# Changing a nanobody against a DUF1795 domain-containing protein

The starting design is a 123-residue nanobody that meets its target, a DUF1795 domain-containing protein from Halobacteriales, mainly through CDR2 and CDR3. All structures and changes in binding described here are predicted, not measured.

Target sequence: MRRRELCAGAAGLVAGLAGCAATQQEFEFESTPATFADGAVAEAGYESEGTEEVVVERTVTAGGSERDVTVTNHSTEYTREVTLAETPRSLVVAVAFSTPSMAVAGQEFNPIAAESRRELAGRMRDRIAERLDGEGPDDLAAVTERETTVLGTSTTVGVFEGTIVLEAGERQLRLLVTRVEDNQDYVVLGAAYPAELADEERPRVETLFGAVEHGEES

Starting nanobody: QVQLVESGGGLAKPGGSLRLSCVATGTLERIFSMGWYRQAPGKDRELVAEIRSTGSIDYADSVKGRFTISRDDAKNAVYLQMSDLKSEDTAVYYCNIVIDTGSGFGFEFEDYWGQGTRVTVSS

Modelled complex:
Amino acid sequence: MRRRELCAGAAGLVAGLAGCAATQQEFEFESTPATFADGAVAEAGYESEGTEEVVVERTVTAGGSERDVTVTNHSTEYTREVTLAETPRSLVVAVAFSTPSMAVAGQEFNPIAAESRRELAGRMRDRIAERLDGEGPDDLAAVTERETTVLGTSTTVGVFEGTIVLEAGERQLRLLVTRVEDNQDYVVLGAAYPAELADEERPRVETLFGAVEHGEES
Amino acid sequence: QVQLVESGGGLAKPGGSLRLSCVATGTLERIFSMGWYRQAPGKDRELVAEIRSTGSIDYADSVKGRFTISRDDAKNAVYLQMSDLKSEDTAVYYCNIVIDTGSGFGFEFEDYWGQGTRVTVSS
């Protein structure tokens, strides 16, 4: 992960960089991509759609002064073709999303740090809607929770379910989400699959979530 | 589709107190921040206080130690407790909410504003 601080003529509030931080009004944060290990992707029957950069710019107020913040996030998506029940590829998706911790004047500005699993599931819902160029599942309800280990950290996976309307009719879609902190990034994992396929698809998602790679050296 | 209703403004004496309230309704998913700004006649609008979804808070230097911002997530409300009021605090106070209207893992921040509530501090 690369964090870049610009000395652009504004007072910084971080004591450890007294000369530069005292005047800093621009901050750049960039996560390191999170991915699933190639072997696990192949074992689970998924294909990578590649890693995309997601850049966000915002002016925030910290320590009484405005700061310009640029954040580069990374999102890696994977899909699986399932011939059972003629399931569209857009409904069998896994995501590894990384976003940096953003401390400005000693305060965390990344909203991902405080989002609930329900809010994270809403992000997966939106991603499904984008992939379908249409509607995502309606009114997600929490179904269960599972414990797992991601990047050496025990975490809770939230499982949600909603109804999605397709041309072929209605289906129940499960959305799974979890978040861990690793090496000054937040890593959010998401997955979706039709609820009626859970017995087959759940172990595959477990294989992916157990094989996350994140960091510069491995 | 976001509506903000402020209340609690009015007339105060120097050294007095007022409590401003703002209740938000509408599509309120992914709130990034809630806050208060003010604008005195002939001046630019300025930040007074902001509370972010992470729980972090920032105040303008001119109000630190005198004003306190808080929020009630169950009511989608933000409050400004103003104490030790001074004549320079006279202004119209605006509630502000910043919402991430981006899709999925994209972010797109939009500001929403209340109509304002007037605070007058005079002897």

Numbering runs sequentially along each chain, with no antibody scheme. The binder's CDR3 lays Phe105, Phe107 and Phe109 against the target's strands and neighboring helices, while its Asp100 and Asp111 form salt bridges with target Arg123 and Arg58, respectively. CDR2 lies along the target's Thr61 and its Gln107–Phe109 loop, and CDR1 reaches target Pro111, Arg123 and Asp126. Each step changes the current lead, initially this design.

## Step 1: D58N/S103N

In CDR2, Asp58 rests on target Thr61 and Ala62 and hydrogen-bonds to the backbone of Gly63 and Gly64. In CDR3, Ser103 hydrogen-bonds to target Glu130. Once D58N/S103N is in place, the binder is predicted to bind more loosely, so the lead stands.

Asn103 keeps its partner, but Asn58 trades the glycines for target Thr61's backbone, and binder Gly104 loses its bond to target Asp126. Either change could be responsible.

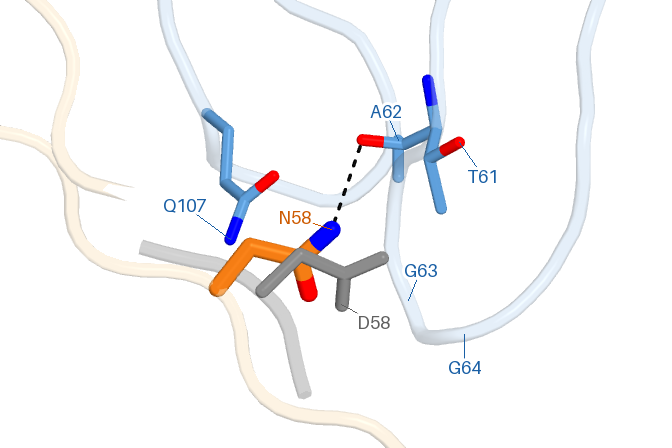
D58N near target Thr61, Gly63 and Gly64, with the old side chain gray, the new one orange and target residues blue. Throughout, dashed lines are the polar contacts of just the one model drawn; the text follows the consensus of the predictions, so the two can differ.

## Step 2: R52K/V98T

CDR2's Arg52 hydrogen-bonds to target Gln107 and the Thr61 backbone and leans on target Phe109. CDR3's Val98 touches target Arg58. Computed for R52K/V98T: essentially unaltered binding, and the lead stays.

Lys52 retains only the phenylalanine contact, while Thr98 hydrogen-bonds to target Arg58. The arginine's bonds may be worth little, or the changes may offset each other.

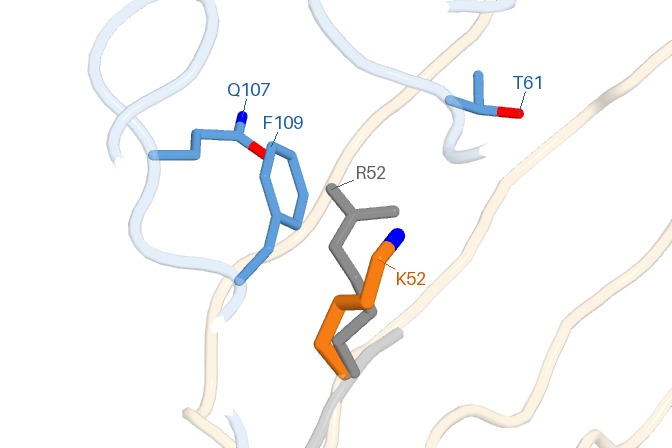
R52K beside target Thr61, Gln107 and Phe109.

## Step 3: R52I/E108K

Arg52 still has those contacts, while CDR3's Glu108 has no lasting partner. With R52I/E108K, the binder is expected to bind more tightly, and this becomes the current lead.

Ile52 touches just target Phe109, and Lys108 stays unengaged. A nonpolar side chain plausibly suits that ring better than arginine or lysine, but the charge reversal at 108 could also contribute.

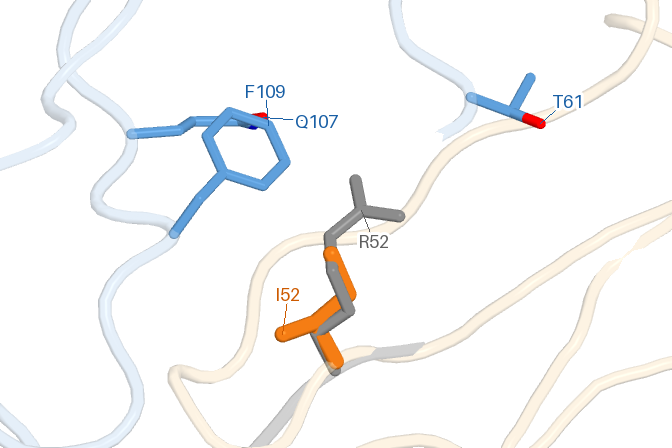
R52I with target Thr61, Gln107 and Phe109.

## Step 4: E29D/F107Y

CDR1's Glu29 grazes target Arg125, and CDR3's Phe107 nestles against target Val56, Ile112 and Arg123. For E29D/F107Y, we'd expect weaker binding than the current lead's, so neither change is kept.

The shorter Asp29 has no stable contact. Tyr107 hydrogen-bonds to target Asn73 and touches Val56 and Pro111, but leaves Ile112 and Arg123. Accommodating the hydroxyl may disturb the ring's fit.

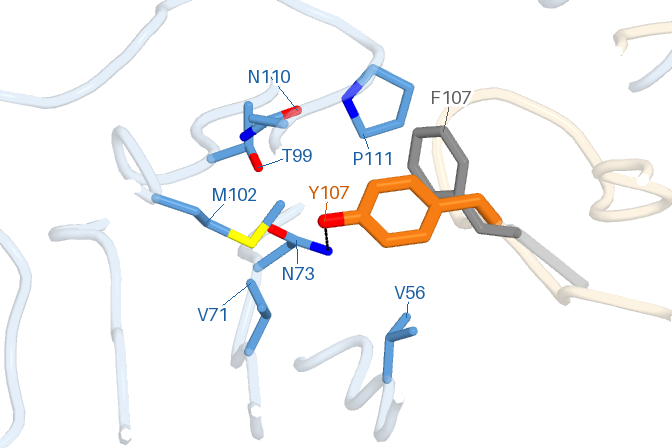
F107Y among target Val56, Asn73 and Pro111.

## Step 5: T54M/D111E

CDR2's Thr54 hydrogen-bonds to the backbone of target Glu108 and touches that residue and Ala114. CDR3's Asp111 pairs with target Arg58. Relative to the current lead, T54M/D111E is predicted to bind far worse and is dropped.

Met54 spreads along the target loop but has no hydroxyl for the backbone bond. Glu111 keeps its charge yet loses the salt bridge, suggesting that length matters. Both losses may count.

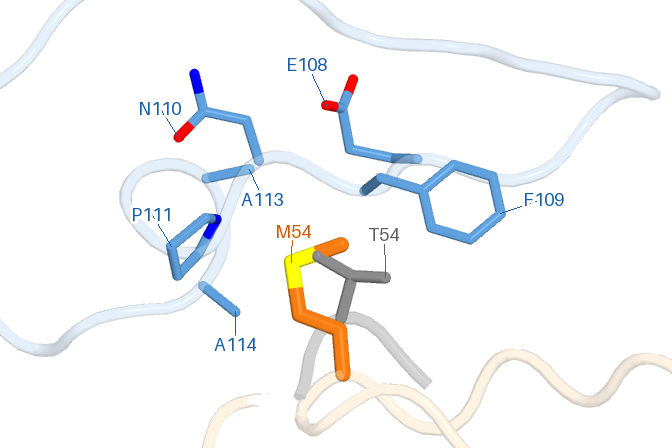
T54M along target Glu108 through Pro111 and Ala114.

## Step 6: S56G/D58N

CDR2's Ser56 lies against target Gln107, and Asp58 holds the target's Thr61–Gly64 stretch. Predicted annotation for S56G/D58N: affinity-neutral, leaving the lead unchanged.

Gly56 only brushes target Gln107, while Asn58 hydrogen-bonds to it and to the Thr61 backbone. The new bonds may roughly replace what is given up.

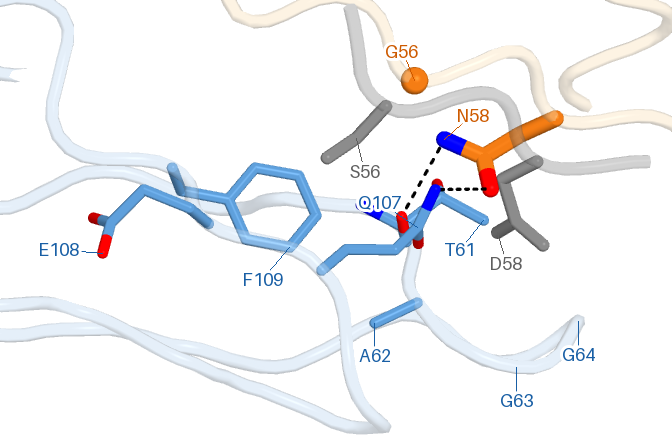
S56G/D58N near target Thr61, Gly63, Gly64 and Gln107.

## Step 7: D58N/F107Y

Asp58 again starts on target Thr61–Gly64, and Phe107 on target Val56, Ile112 and Arg123. Once D58N/F107Y is introduced, the modelled binder holds on far more loosely, and the pair is set aside.

Asn58 bonds only to target Gln107. Tyr107 keeps the old partners, adds target Pro111 and hydrogen-bonds to Asn110, but binder Phe105 loses target Val188 and binder Phe109 loses target Val56. The hydroxyl may unsettle the aromatic cluster, though its effect is not isolated.

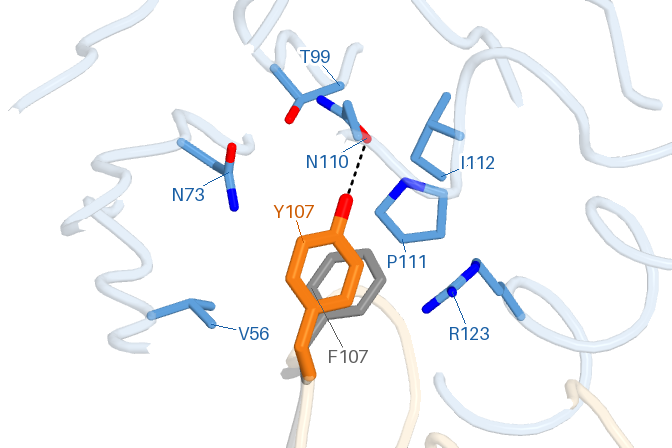
F107Y amid target Val56, Asn110, Ile112 and Arg123.

## Step 8: S53E/F107I

CDR2's Ser53 skims target Pro111 and Ala114, while Phe107 occupies its usual site. Computed for S53E/F107I: much weaker binding, so the lead remains.

The variant cannot be placed reliably on the target, leaving no contacts to interpret. Losing the flat ring, or adding an acid near target Glu115 and Glu119, are possible causes.

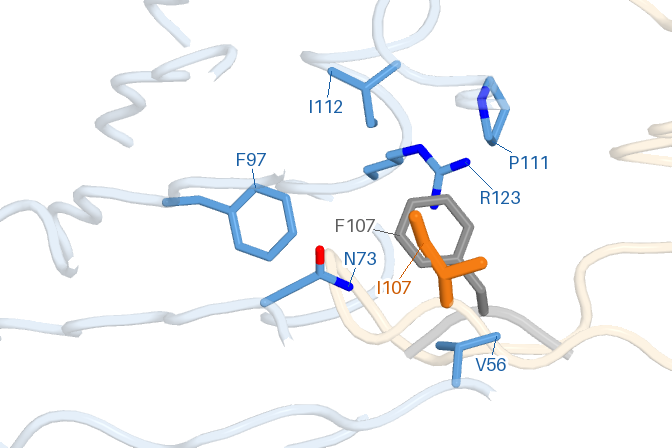
F107I with target Val56, Phe97, Ile112 and Arg123.

## Step 9: F32Y/D58N

CDR1's Phe32 rests on target Pro111, and Asp58 on target Thr61–Gly64. With F32Y/D58N, the binder is expected to bind more tightly, and both changes join the lead.

Tyr32 keeps the proline contact and hydrogen-bonds to the backbone of target Phe109, so this hydroxyl apparently finds a partner without dislodging the ring. Asn58 bonds to target Gln107 and the Thr61 backbone. D58N has accompanied losses, a tie and a gain, so its own contribution is unresolved.

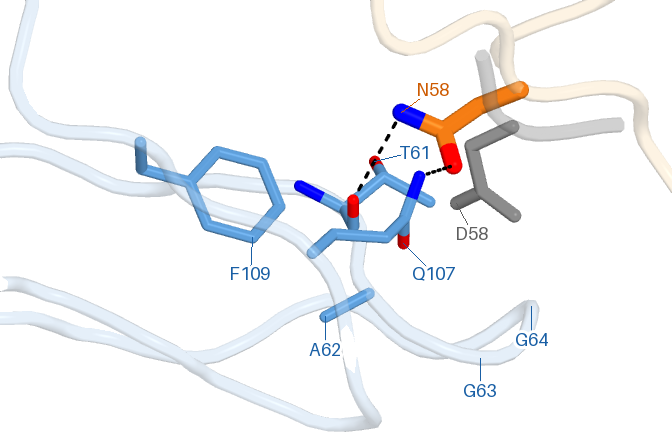
D58N beside target Thr61, Gly63, Gly64 and Gln107.

## Step 10: S103Y/F105W

Ser103 touches and hydrogen-bonds to target Glu130. CDR3's Phe105 sits among target Val95, Phe97, Arg123, Met124 and Val188. For S103Y/F105W, we'd expect binding weaker than the current lead's, and it is not retained.

Trp105 adds target Arg127, and Tyr103 shifts its hydrogen bond to the target's Asp126 backbone. Binder Arg30 loses its salt bridge to that aspartate. The extra bulk may displace useful contacts.

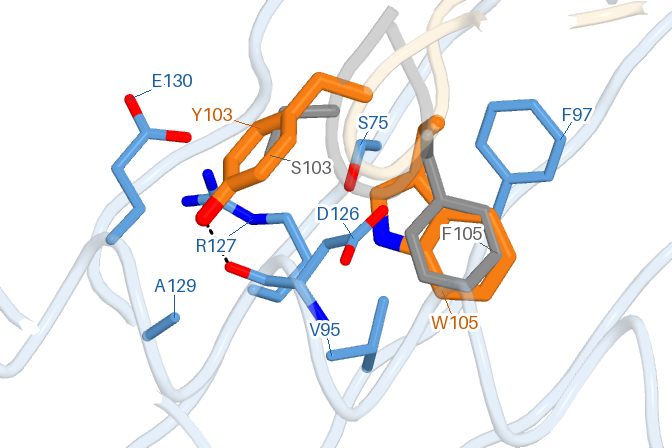
S103Y/F105W near target Val95, Phe97, Asp126, Arg127 and Glu130.

## Step 11: S53Q/T54I

Ser53 lightly meets target Pro111 and Ala114. Thr54 touches target Glu108 and Phe109 and bonds to the Glu108 backbone. Relative to the current lead, S53Q/T54I is predicted to bind worse and is discarded.

Gln53 settles on target Pro111, and Ile54 adds target Ala114 but forfeits the hydrogen bond. As with methionine, nonpolar contact seems a poor substitute for threonine's hydroxyl.

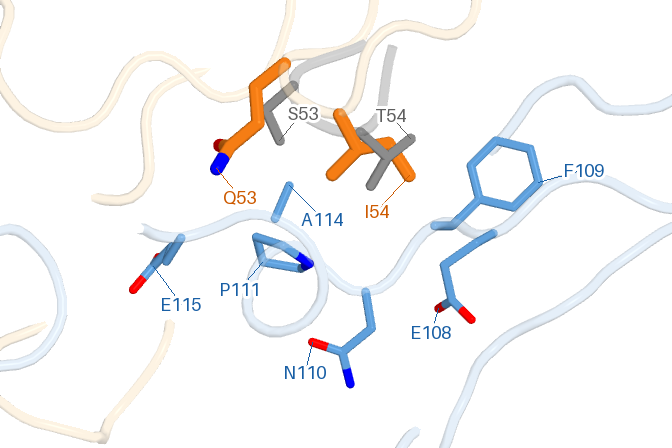
S53Q/T54I against target Glu108, Phe109, Pro111 and Ala114.

## Step 12: E29Y/F109K

Glu29 currently has no persistent contact, whereas the binder's Phe109 covers target Val56 and Arg58. Predicted annotation for E29Y/F109K: strongly affinity-reducing, so the lead holds.

Tyr29 only grazes target Arg118 and Asp138. Lys109 disengages, and binder Val98 and Phe107 lose target Arg58 and Ile112, respectively. A lysine probably suits neither the nonpolar valine nor the positive arginine.

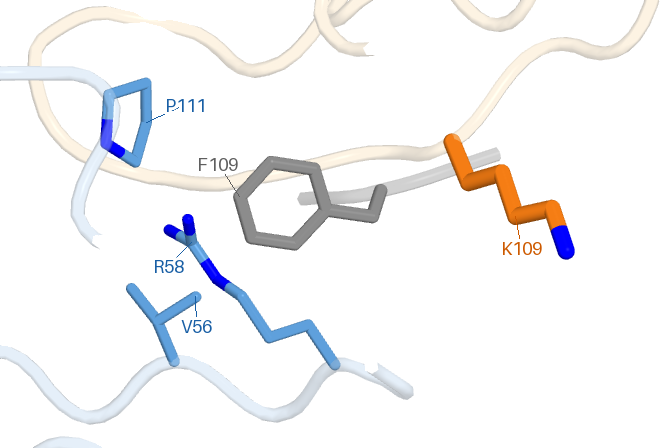
F109K with target Val56, Arg58 and Pro111.

## Step 13: S53N/S56N

Ser53 sits at the edge of target Pro111 and Ala114, and Ser56 against target Gln107. Once S53N/S56N is made, the binder is predicted to bind more loosely, and the serines stay.

Asn53 and Asn56 gain hydrogen bonds to the backbone of target Pro111 and Glu108, respectively, while binder Thr54 loses target Phe109. These contacts do not readily explain the decline.

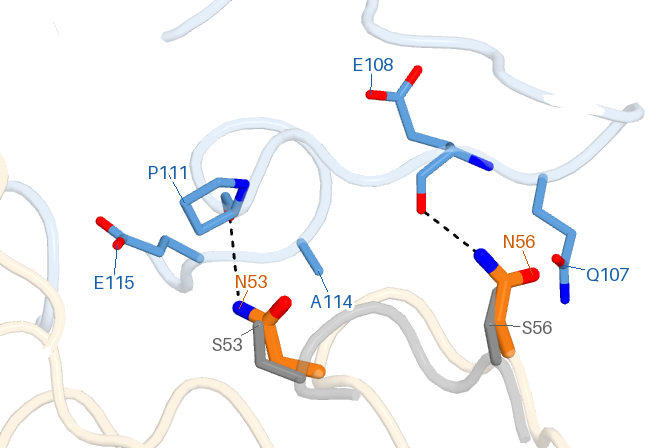
S53N/S56N beside target Gln107, Glu108 and Pro111.

## Step 14: R30F/S53K

CDR1's Arg30 forms a salt bridge with target Asp126 but presses against the like-charged Arg123. Ser53 still only skims target Pro111 and Ala114. Computed for R30F/S53K: tighter binding, making this the current lead.

Phe30 lies on target Glu119, Gly122 and Arg123. Lys53 runs past target Pro111, Ala114 and Glu115 to a salt bridge with Glu119, and binder Glu29 pairs with target Arg125. Relieved repulsion and better charge matching could both help; lysine offers a positive charge that the other replacements at 53 lack.

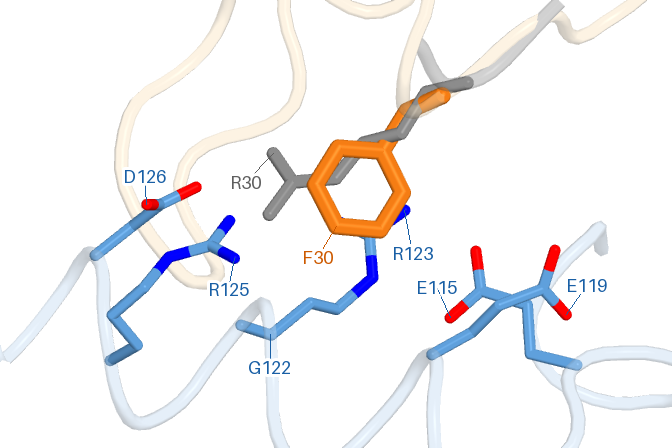
R30F near target Glu119, Gly122, Arg123 and Asp126.

## Step 15: G104R/G106Y

In CDR3, Gly104's backbone hydrogen-bonds to target Arg123, and Gly106 brushes target Val54 and Val56. With G104R/G106Y, the binder is expected to bind far less tightly, so the glycines remain.

Arg104 forms salt bridges with target Glu52 and Glu130, but approaches Arg127 and loses the backbone bond. Tyr106 touches target Val54. The glycines may let the loop adopt a shape that larger residues resist.

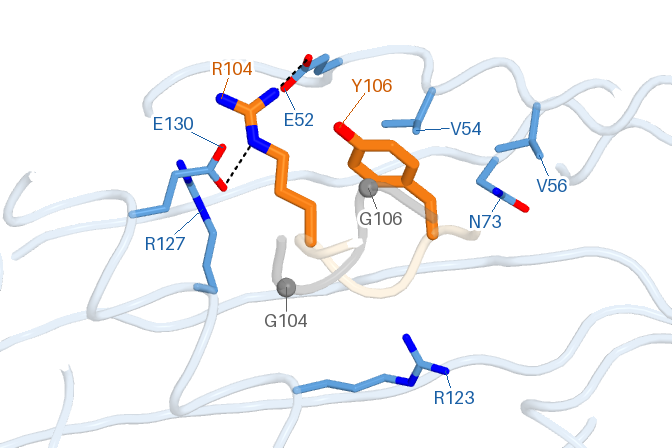
G104R/G106Y among target Glu52, Val54, Arg123, Arg127 and Glu130.

## What this target wants from a binder

The best design, from step 14, carries R30F/F32Y/R52I/S53K/D58N/E108K and is predicted to bind far better than the start, with a well-defined modelled interface.

Final nanobody: QVQLVESGGGLAKPGGSLRLSCVATGTLEFIYSMGWYRQAPGKDRELVAEIIKTGSINYADSVKGRFTISRDDAKNAVYLQMSDLKSEDTAVYYCNIVIDTGSGFGFKFEDYWGQGTRVTVSS

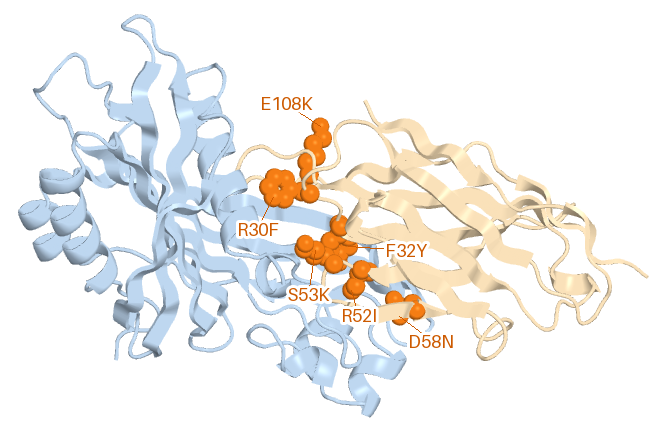
The final complex, with the target pale blue, the binder pale orange and side chains that differ from the start as orange spheres.

Because changes came in pairs, preferences at single positions are inferences. The predictions favor a CDR3 core of phenylalanines at binder positions 105, 107 and 109, covering target Val56, Arg58, Phe97, Ile112, Met124 and Val188. Around it, they favor glycines at 104 and 106, a small serine at 103, and aspartates at 100 and 111 facing target Arg123 and Arg58.

In CDR1 and CDR2, they favor an uncharged ring at 30 beside target Arg123, a nonpolar residue at 52 against target Phe109, and a long positive side chain at 53 reaching target Glu119. Tyr32 and Thr54 supply hydroxyls for the target loop's backbone, while position 58 accommodates aspartate or asparagine.

The predictions argue against replacing the core phenylalanines, enlarging the CDR3 glycines, lengthening Asp111 or making position 54 nonpolar. New contacts alone are a poor guide, since several variants gain them and still lose predicted affinity.